Side-chain requirements of a minibinder against MliC

The target is MliC from Parasphingopyxis, a membrane-bound inhibitor of c-type lysozyme. The binding site spans strands and loops, where numerous acidic side chains lie alongside aromatic residues, methionines and serines. All structures and binding outcomes described here are computed predictions rather than measurements.

Target sequence: MRSMAIATTFLALGACSGGSTTDTAEPDTAGPGTDIVAPETHEAIPQAFQGRWDFTEDTCADPGSEMRLDIEADRISYYESSATPETITQTGPGALTVDHRFSGEGEEWTETLAYSLSEDGERLTVTSPDGSMSVRMRCPA

Starting sequence of the 92-residue minibinder: LNRYERAARRLLRRYMRKTGGKASAEELQPVVEEVAEFLRDNDTESLSPEEGADALEEAFRRHGLPFDREKFLEYVSEKYPVHPFLHILNAL

Backbone model:
Amino acid sequence: MRSMAIATTFLALGACSGGSTTDTAEPDTAGPGTDIVAPETHEAIPQAFQGRWDFTEDTCADPGSEMRLDIEADRISYYESSATPETITQTGPGALTVDHRFSGEGEEWTETLAYSLSEDGERLTVTSPDGSMSVRMRCPA
Amino acid sequence: LNRYERAARRLLRRYMRKTGGKASAEELQPVVEEVAEFLRDNDTESLSPEEGADALEEAFRRHGLPFDREKFLEYVSEKYPVHPFLHILNAL
Repeated sequence: MRSMAIATTFLALGACSGGSTTDTAEPDTAGPGTDIVAPETHEAIPQAFQGRWDFTEDTCADPGSEMRLDIEADRISYYESSATPETITQTGPGALTVDHRFSGEGEEWTETLAYSLSEDGERLTVTSPDGSMSVRMRCPA
Repeated sequence: LNRYERAARRLLRRYMRKTGGKASAEELQPVVEEVAEFLRDNDTESLSPEEGADALEEAFRRHGLPFDREKFLEYVSEKYPVHPFLHILNAL
């Protein structure tokens, strides 16, 4: 599986309207080519993030893994909780911020998590609000 | 509940399930609160399994509940092979 194929349109900086009172008024010139990726929202989690993720080949093979993460277009499932995504924001190539509505073990709560794919799409980093990170491999289908 | 309280409840519930422990949710609540403070007050990435076991054992003892240290360590090593308390905090 290759890295996420979701191409994000790179936006060139738009024309700047002059607000200066200097003796020279130059029209704004948008520089050629910037790598600024404008945030966009999605209605579903992009396919590149979808699949089964776990920490090792052994945990991938363990049906009782407590580290497992299963990502679908409209559902994120952990071992004893699941979430529906309420807001999915692309924050960069292979990077999302997702607002989750979790349910599990008799509770409901919300949480924002960030997802980042490695270049080859085989590793997924999940970043929690306190900045802590977990890294998973893609499990074989 | 804050994320540390959820993580503590998650850890203790899974430990009790693995070991066949009989404590009720009500009996465990003061232990949950102590473990939540422990997770909040420590760098979970650097915590060793033994440091966590010490904290849980002391918390259970203070509230008159039995704790099986060896089974706890076995459970953690089986299910959370690296940085166990970081991952328990984040394994929703």

Arginines on the binder's first helix face target E66, E80, E105, E107, E111 and D130. The binder's C-terminal region, from helix 4 through helix 5 to the end of the chain, meets target residues including F55, E66, M67, Y78 and S128. Each trial modifies, and is compared with, the template: the best design so far, initially the starting sequence.

1. Y80H+L92W gives a poorer predicted binder. In the loop after helix 4, histidine preserves the tyrosine's hydrogen bond to target E66 and its contact with M67. The terminal tryptophan keeps the leucine's contacts with target Y78, S81 and F102 and also reaches E111 and L113, while binder R3 loses its salt bridge to E111. The larger ring may disturb that charge pair, although neither change is tested alone.

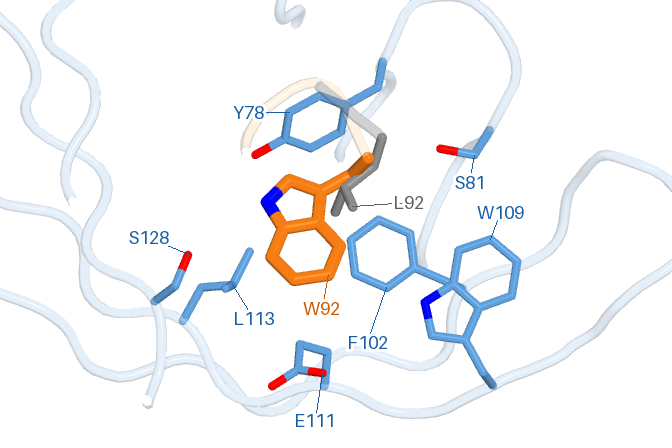
L92W near target Y78, F102, E111 and L113, with the old side chain in gray, the new one in orange and target residues in blue. These views use one predicted model apiece and draw its polar contacts as dashes; the description keeps to bonds found in a majority of the models.

2. With R14V, predicted affinity falls sharply. From helix 1, R14 forms salt bridges with target E66, E80 and E105 and lies against Y79. The variant cannot be placed reliably on the target, plausibly because a short, neutral valine has neither the reach nor the charge to engage this acidic cluster.

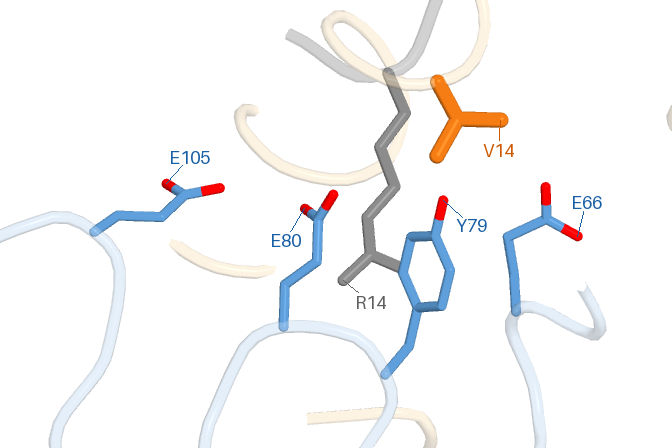
R14V with target E66, Y79, E80 and E105.

3. R13Y produces a large predicted loss. This helix 1 arginine rests against target E105 and pairs with its carboxylate. Tyrosine offers bulk but no positive charge, which may explain the result, though the variant has no dependable modelled pose from which to read new contacts.

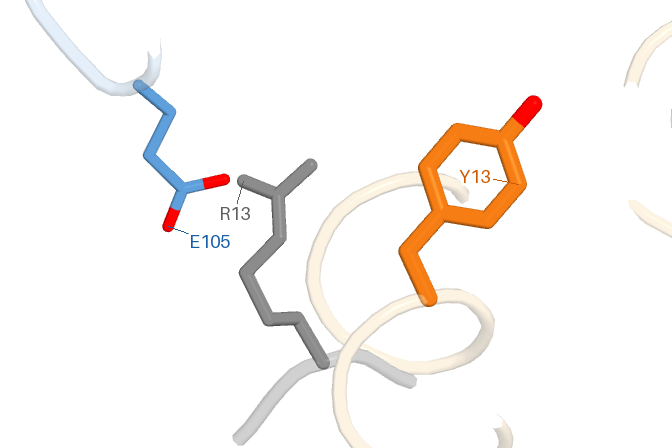
R13Y beside target E105.

4. H87Q lowers predicted affinity. The histidine, in helix 5, sits against target F55 and M67, and glutamine touches the same residues. A more flexible side chain might fit this surface less well, but the contacts themselves do not explain the loss.

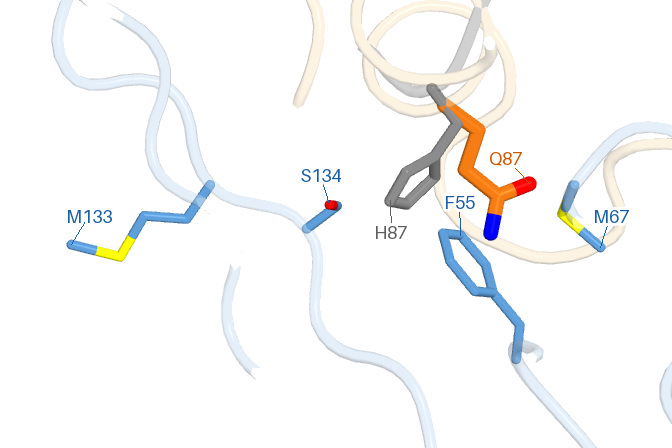
H87Q among target F55, M67, M133 and S134.

5. L92G yields a better predicted binder and becomes the template. The terminal residue gives up its hydrophobic contacts with target Y78 and F102 but retains its backbone hydrogen bond to S81. Elsewhere, binder R13 gains a salt bridge to target E80, and binder V82 meets target F55. Removing the side chain may let the binder settle more favorably, outweighing the lost packing.

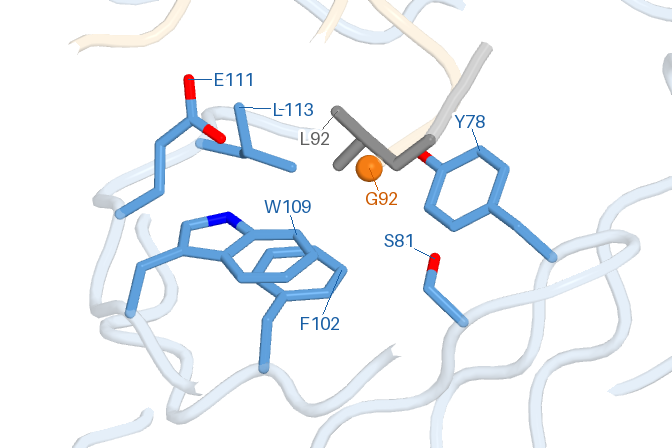
L92G with target Y78, S81 and F102.

6. Predicted affinity drops steeply with R3F. Near the start of helix 1, arginine forms salt bridges with target E111 and D130 and a hydrogen bond with S128, whereas phenylalanine only lies against these residues and P129. Binder K79 also loses its contacts with target D62, G64 and E66. New hydrogen bonds from binder E45, L89 and N90 do not compensate, suggesting that the charge pairs are worth more than the contacts replacing them.

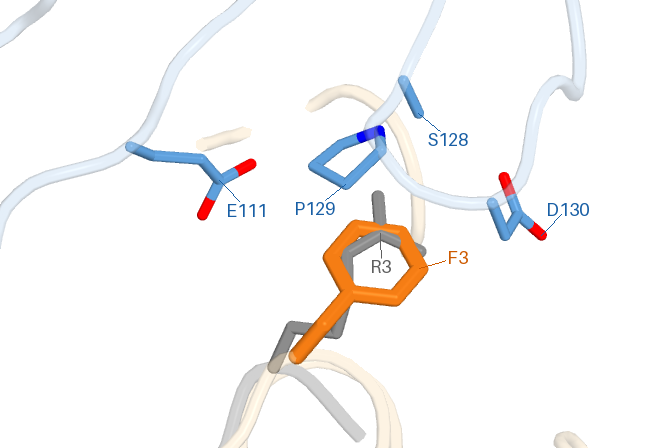
R3F beside target E111, S128, P129 and D130.

7. P81E+A91S results in a predicted loss. The loop proline contacts target M67, while its replacement brings a negative charge close to target D58. Position 91 stays marginal, grazing target Y78 and S81 as alanine and E66, Y78 and R136 as serine. Among other shifts, binder V82 leaves target F55. Charge repulsion and a less rigid loop are plausible causes, but the serine's share is unknown.

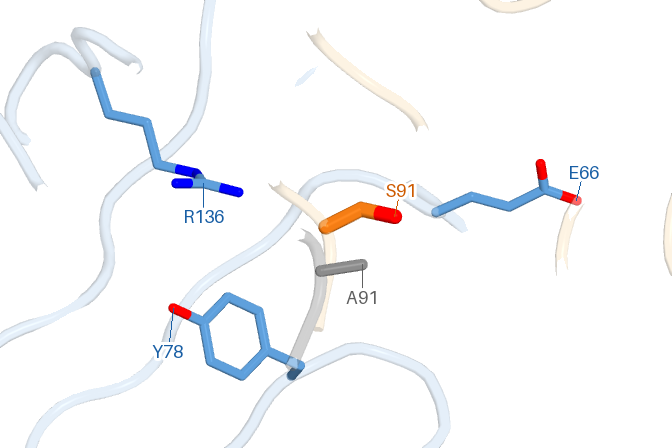
A91S near target E66, Y78 and R136.

8. Y80R+H87E makes a much poorer predicted binder. In the template, Y80 hydrogen-bonds to target E66 and rests on E66 and M67, while H87 covers target F55 and M67. No reliable binding arrangement emerges for the variant. Exchanging both rings for flexible, charged side chains probably suits this partly hydrophobic patch badly, though either change could dominate.

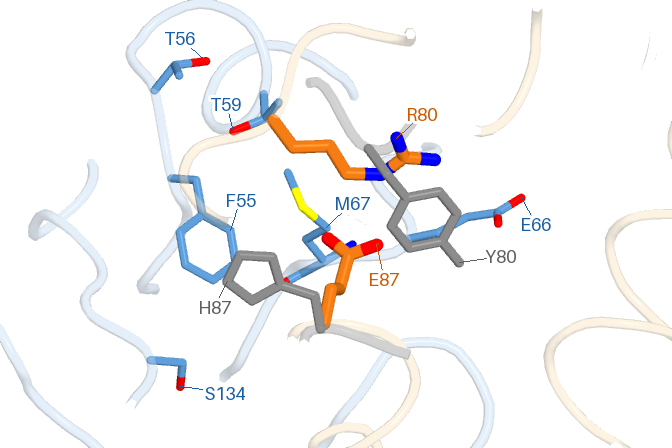
Y80R+H87E, with the variant laid onto the earlier design's pose, near target F55, E66 and M67.

9. R14I causes a large fall in predicted affinity. In the current template, the arginine contacts target Y79 and forms a salt bridge with E80; with isoleucine, the binder's placement becomes uncertain. The result echoes that of valine and suggests that a larger branched hydrocarbon still cannot replace a long, positively charged side chain.

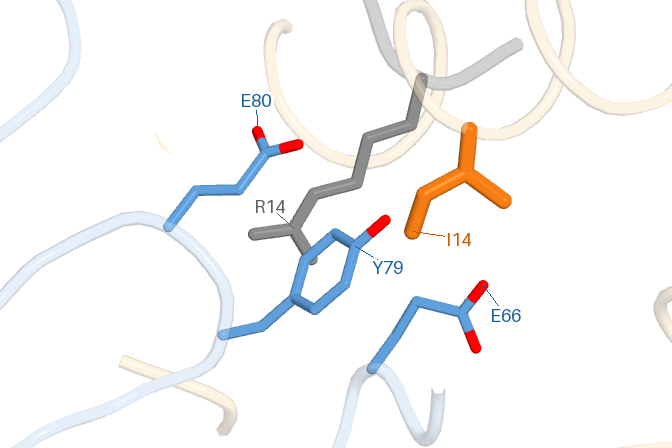
R14I with target E66, Y79 and E80.

10. R9F+R13K brings a large predicted loss. Lysine at position 13 preserves the salt bridges to target E80 and E105. One helical turn earlier, phenylalanine forfeits the salt bridge from R9 to target E107 and finds no lasting partner. The contacts point toward position 9, although a cost from the lysine cannot be excluded.

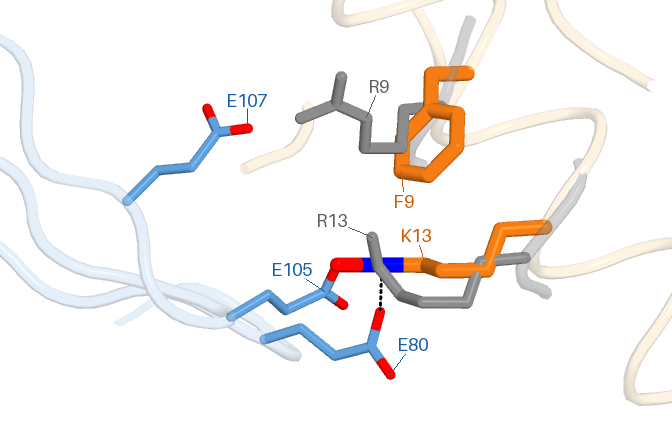
R9F+R13K alongside target E80, E105 and E107.

11. With N90S+G92W, predicted affinity falls. In helix 5, the asparagine's hydrogen bonds to target S128 and S132 give way to a bond from the serine's backbone to target R136. Tryptophan adds contacts with target Y78, F102, E111 and L113, and binder R3 again loses its salt bridge to E111. This repetition of trial 1 suggests that terminal bulk competes with R3, although both trials include a second change.

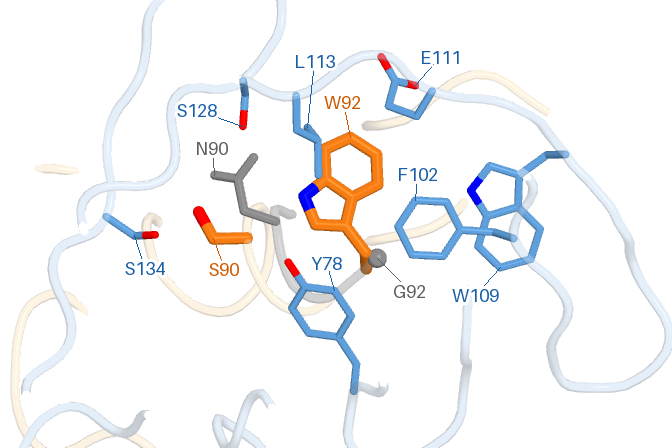
N90S+G92W among target Y78, F102, E111, L113, S128 and S134.

12. The R14K+H87F variant is a poorer predicted binder. Lysine keeps the salt bridge to target E80 and adds one to E66, but lacks the arginine's contact with Y79. Phenylalanine retains target F55 and M67 and extends to S134 and R136. In helix 4, however, binder Y75 no longer lies against target E66, and binder K79 loses its salt bridge to target D62. These losses may outweigh the added contacts, and cannot be assigned to either change.

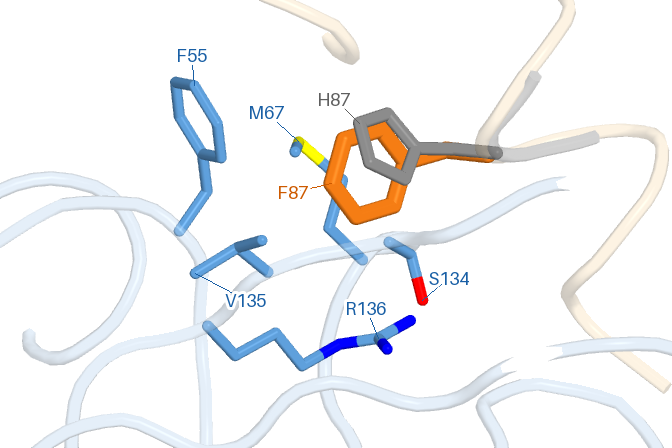
H87F with target F55, M67, S134 and R136.

13. V82R+G92A leaves predicted affinity about the same, so the template is retained. Arginine contacts target F55 as the loop valine does, presumably through its aliphatic stem. Alanine touches target Y78, and the terminal backbone hydrogen bond moves from target S81 to the backbone of E80. Binder R10 gains a salt bridge to target E105, without an evident net benefit.

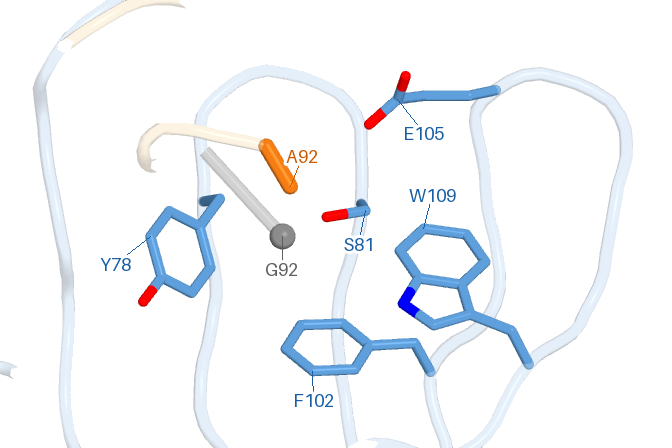
G92A near target Y78, S81 and F102.

14. Y4F+V82E leads to a predicted loss. Removing the tyrosine hydroxyl in helix 1 eliminates a hydrogen bond to target D130, leaving only a glancing contact. Glutamate at position 82 loses the valine's contact with target F55 and makes no stable replacement, and binder G92 loses its hydrogen bond to target S81. Each change removes an interaction, so both may contribute.

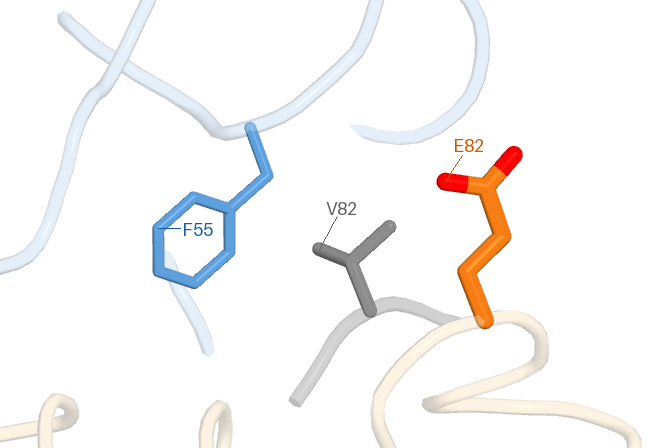
V82E beside target F55.

15. With H87N+N90F, predicted affinity rises sharply, and both changes join L92G in the template. N87 keeps the contacts with target F55 and M67 and adds a hydrogen bond to S134. F90 gives up the asparagine's hydrogen bonds to target S128 and S132, instead lying across V126, S128, S132, M133 and S134 while its backbone bonds to R136. The small serines plausibly leave a shallow surface that a flat ring can cover. In helix 1, binder R6 gains a salt bridge to target E107, and binder R10 replaces R13 at target E105. The gain belongs to the pair, since neither change is isolated.

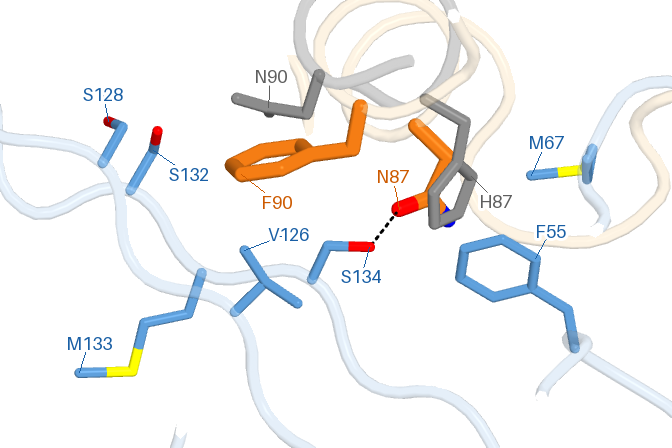
H87N+N90F among target F55, M67, V126, S128, S132, M133 and S134.

16. R6N+R9Q gives a far poorer predicted binder. Both helix 1 arginines form salt bridges with target E107 in the template, and R6 also leans on target W109. The variant has no trustworthy modelled position. Its shorter, neutral amides can still donate hydrogen bonds, so polarity alone appears insufficient here.

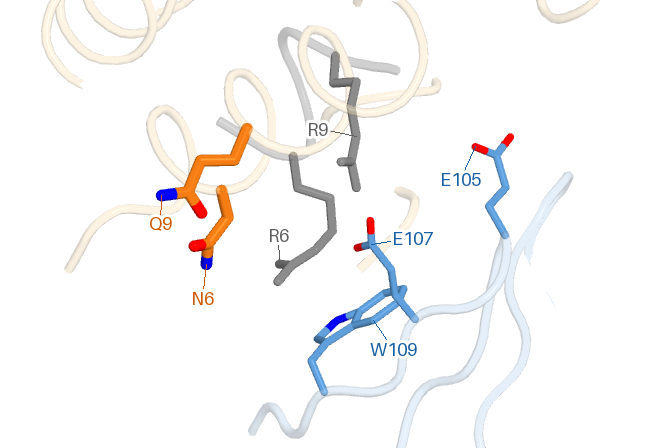
R6N+R9Q with target E105, E107 and W109.

17. L86Q has no appreciable effect on predicted affinity and is not carried forward. The helix 5 leucine only brushes target S132 and M133, whereas glutamine hydrogen-bonds to the backbone of M133. Such a peripheral bond may do little more than replace one made with water.

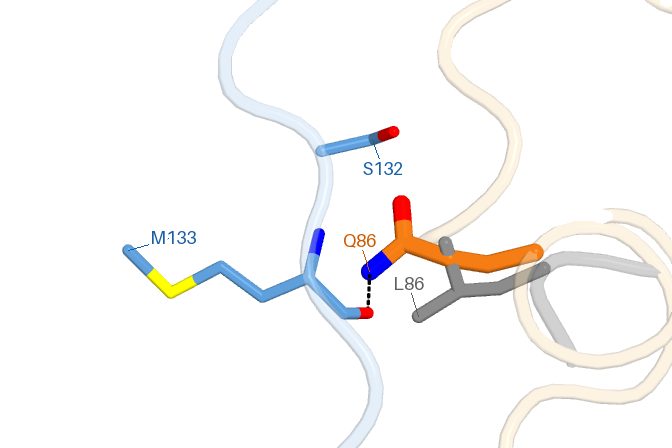
L86Q beside target S132 and M133.

The best design overall is that of trial 15, carrying H87N+N90F+G92 in place of the original C-terminal residues, with the glycine inherited from L92G. It is a far better predicted binder than the starting design, and its interface is modelled with confidence.

Final sequence: LNRYERAARRLLRRYMRKTGGKASAEELQPVVEEVAEFLRDNDTESLSPEEGADALEEAFRRHGLPFDREKFLEYVSEKYPVHPFLNILFAG

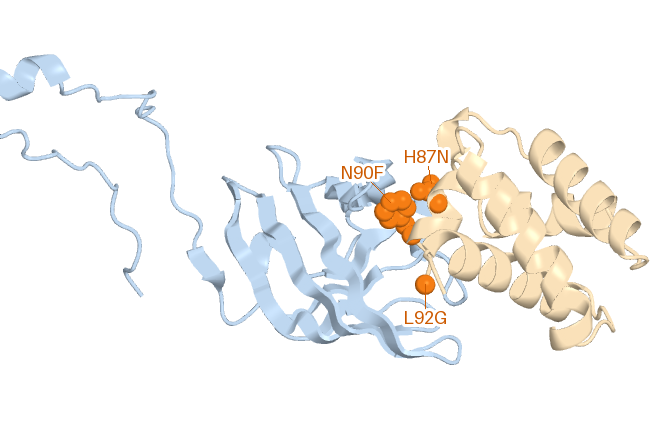
The final complex, with the target in pale blue, the binder in pale orange and side chains that differ from the start as orange spheres.

The predictions favor a binder that presents an arginine-rich helix to the acidic surface of MliC. In the final model, binder R3 pairs with target E111 and D130, R6 and R9 with E107, R10 and R14 with E105, and R13, R14 and R17 with E80. Every trial that neutralizes any of these arginines gives a large predicted loss. Lysine preserves salt bridges, but appears only in paired changes that lower predicted affinity. Binder Y4, Y75, K79 and Y80 add further polar contacts to the target's carboxylates.

In the C-terminal region, the predictions favor asparagine at position 87 together with phenylalanine at 90, the first touching target F55, M67 and S134 and the second covering the surface around target V126, S128 and M133. Position 92 is best kept small, bonding through its backbone, while position 86 accepts leucine or glutamine. Variants with a bulky terminal residue, or with glutamate at binder position 81, 82 or 87, fare worse, although most of that evidence comes from paired changes. Added packing appears most useful when it leaves the binder's arginines engaged with the target's acidic residues.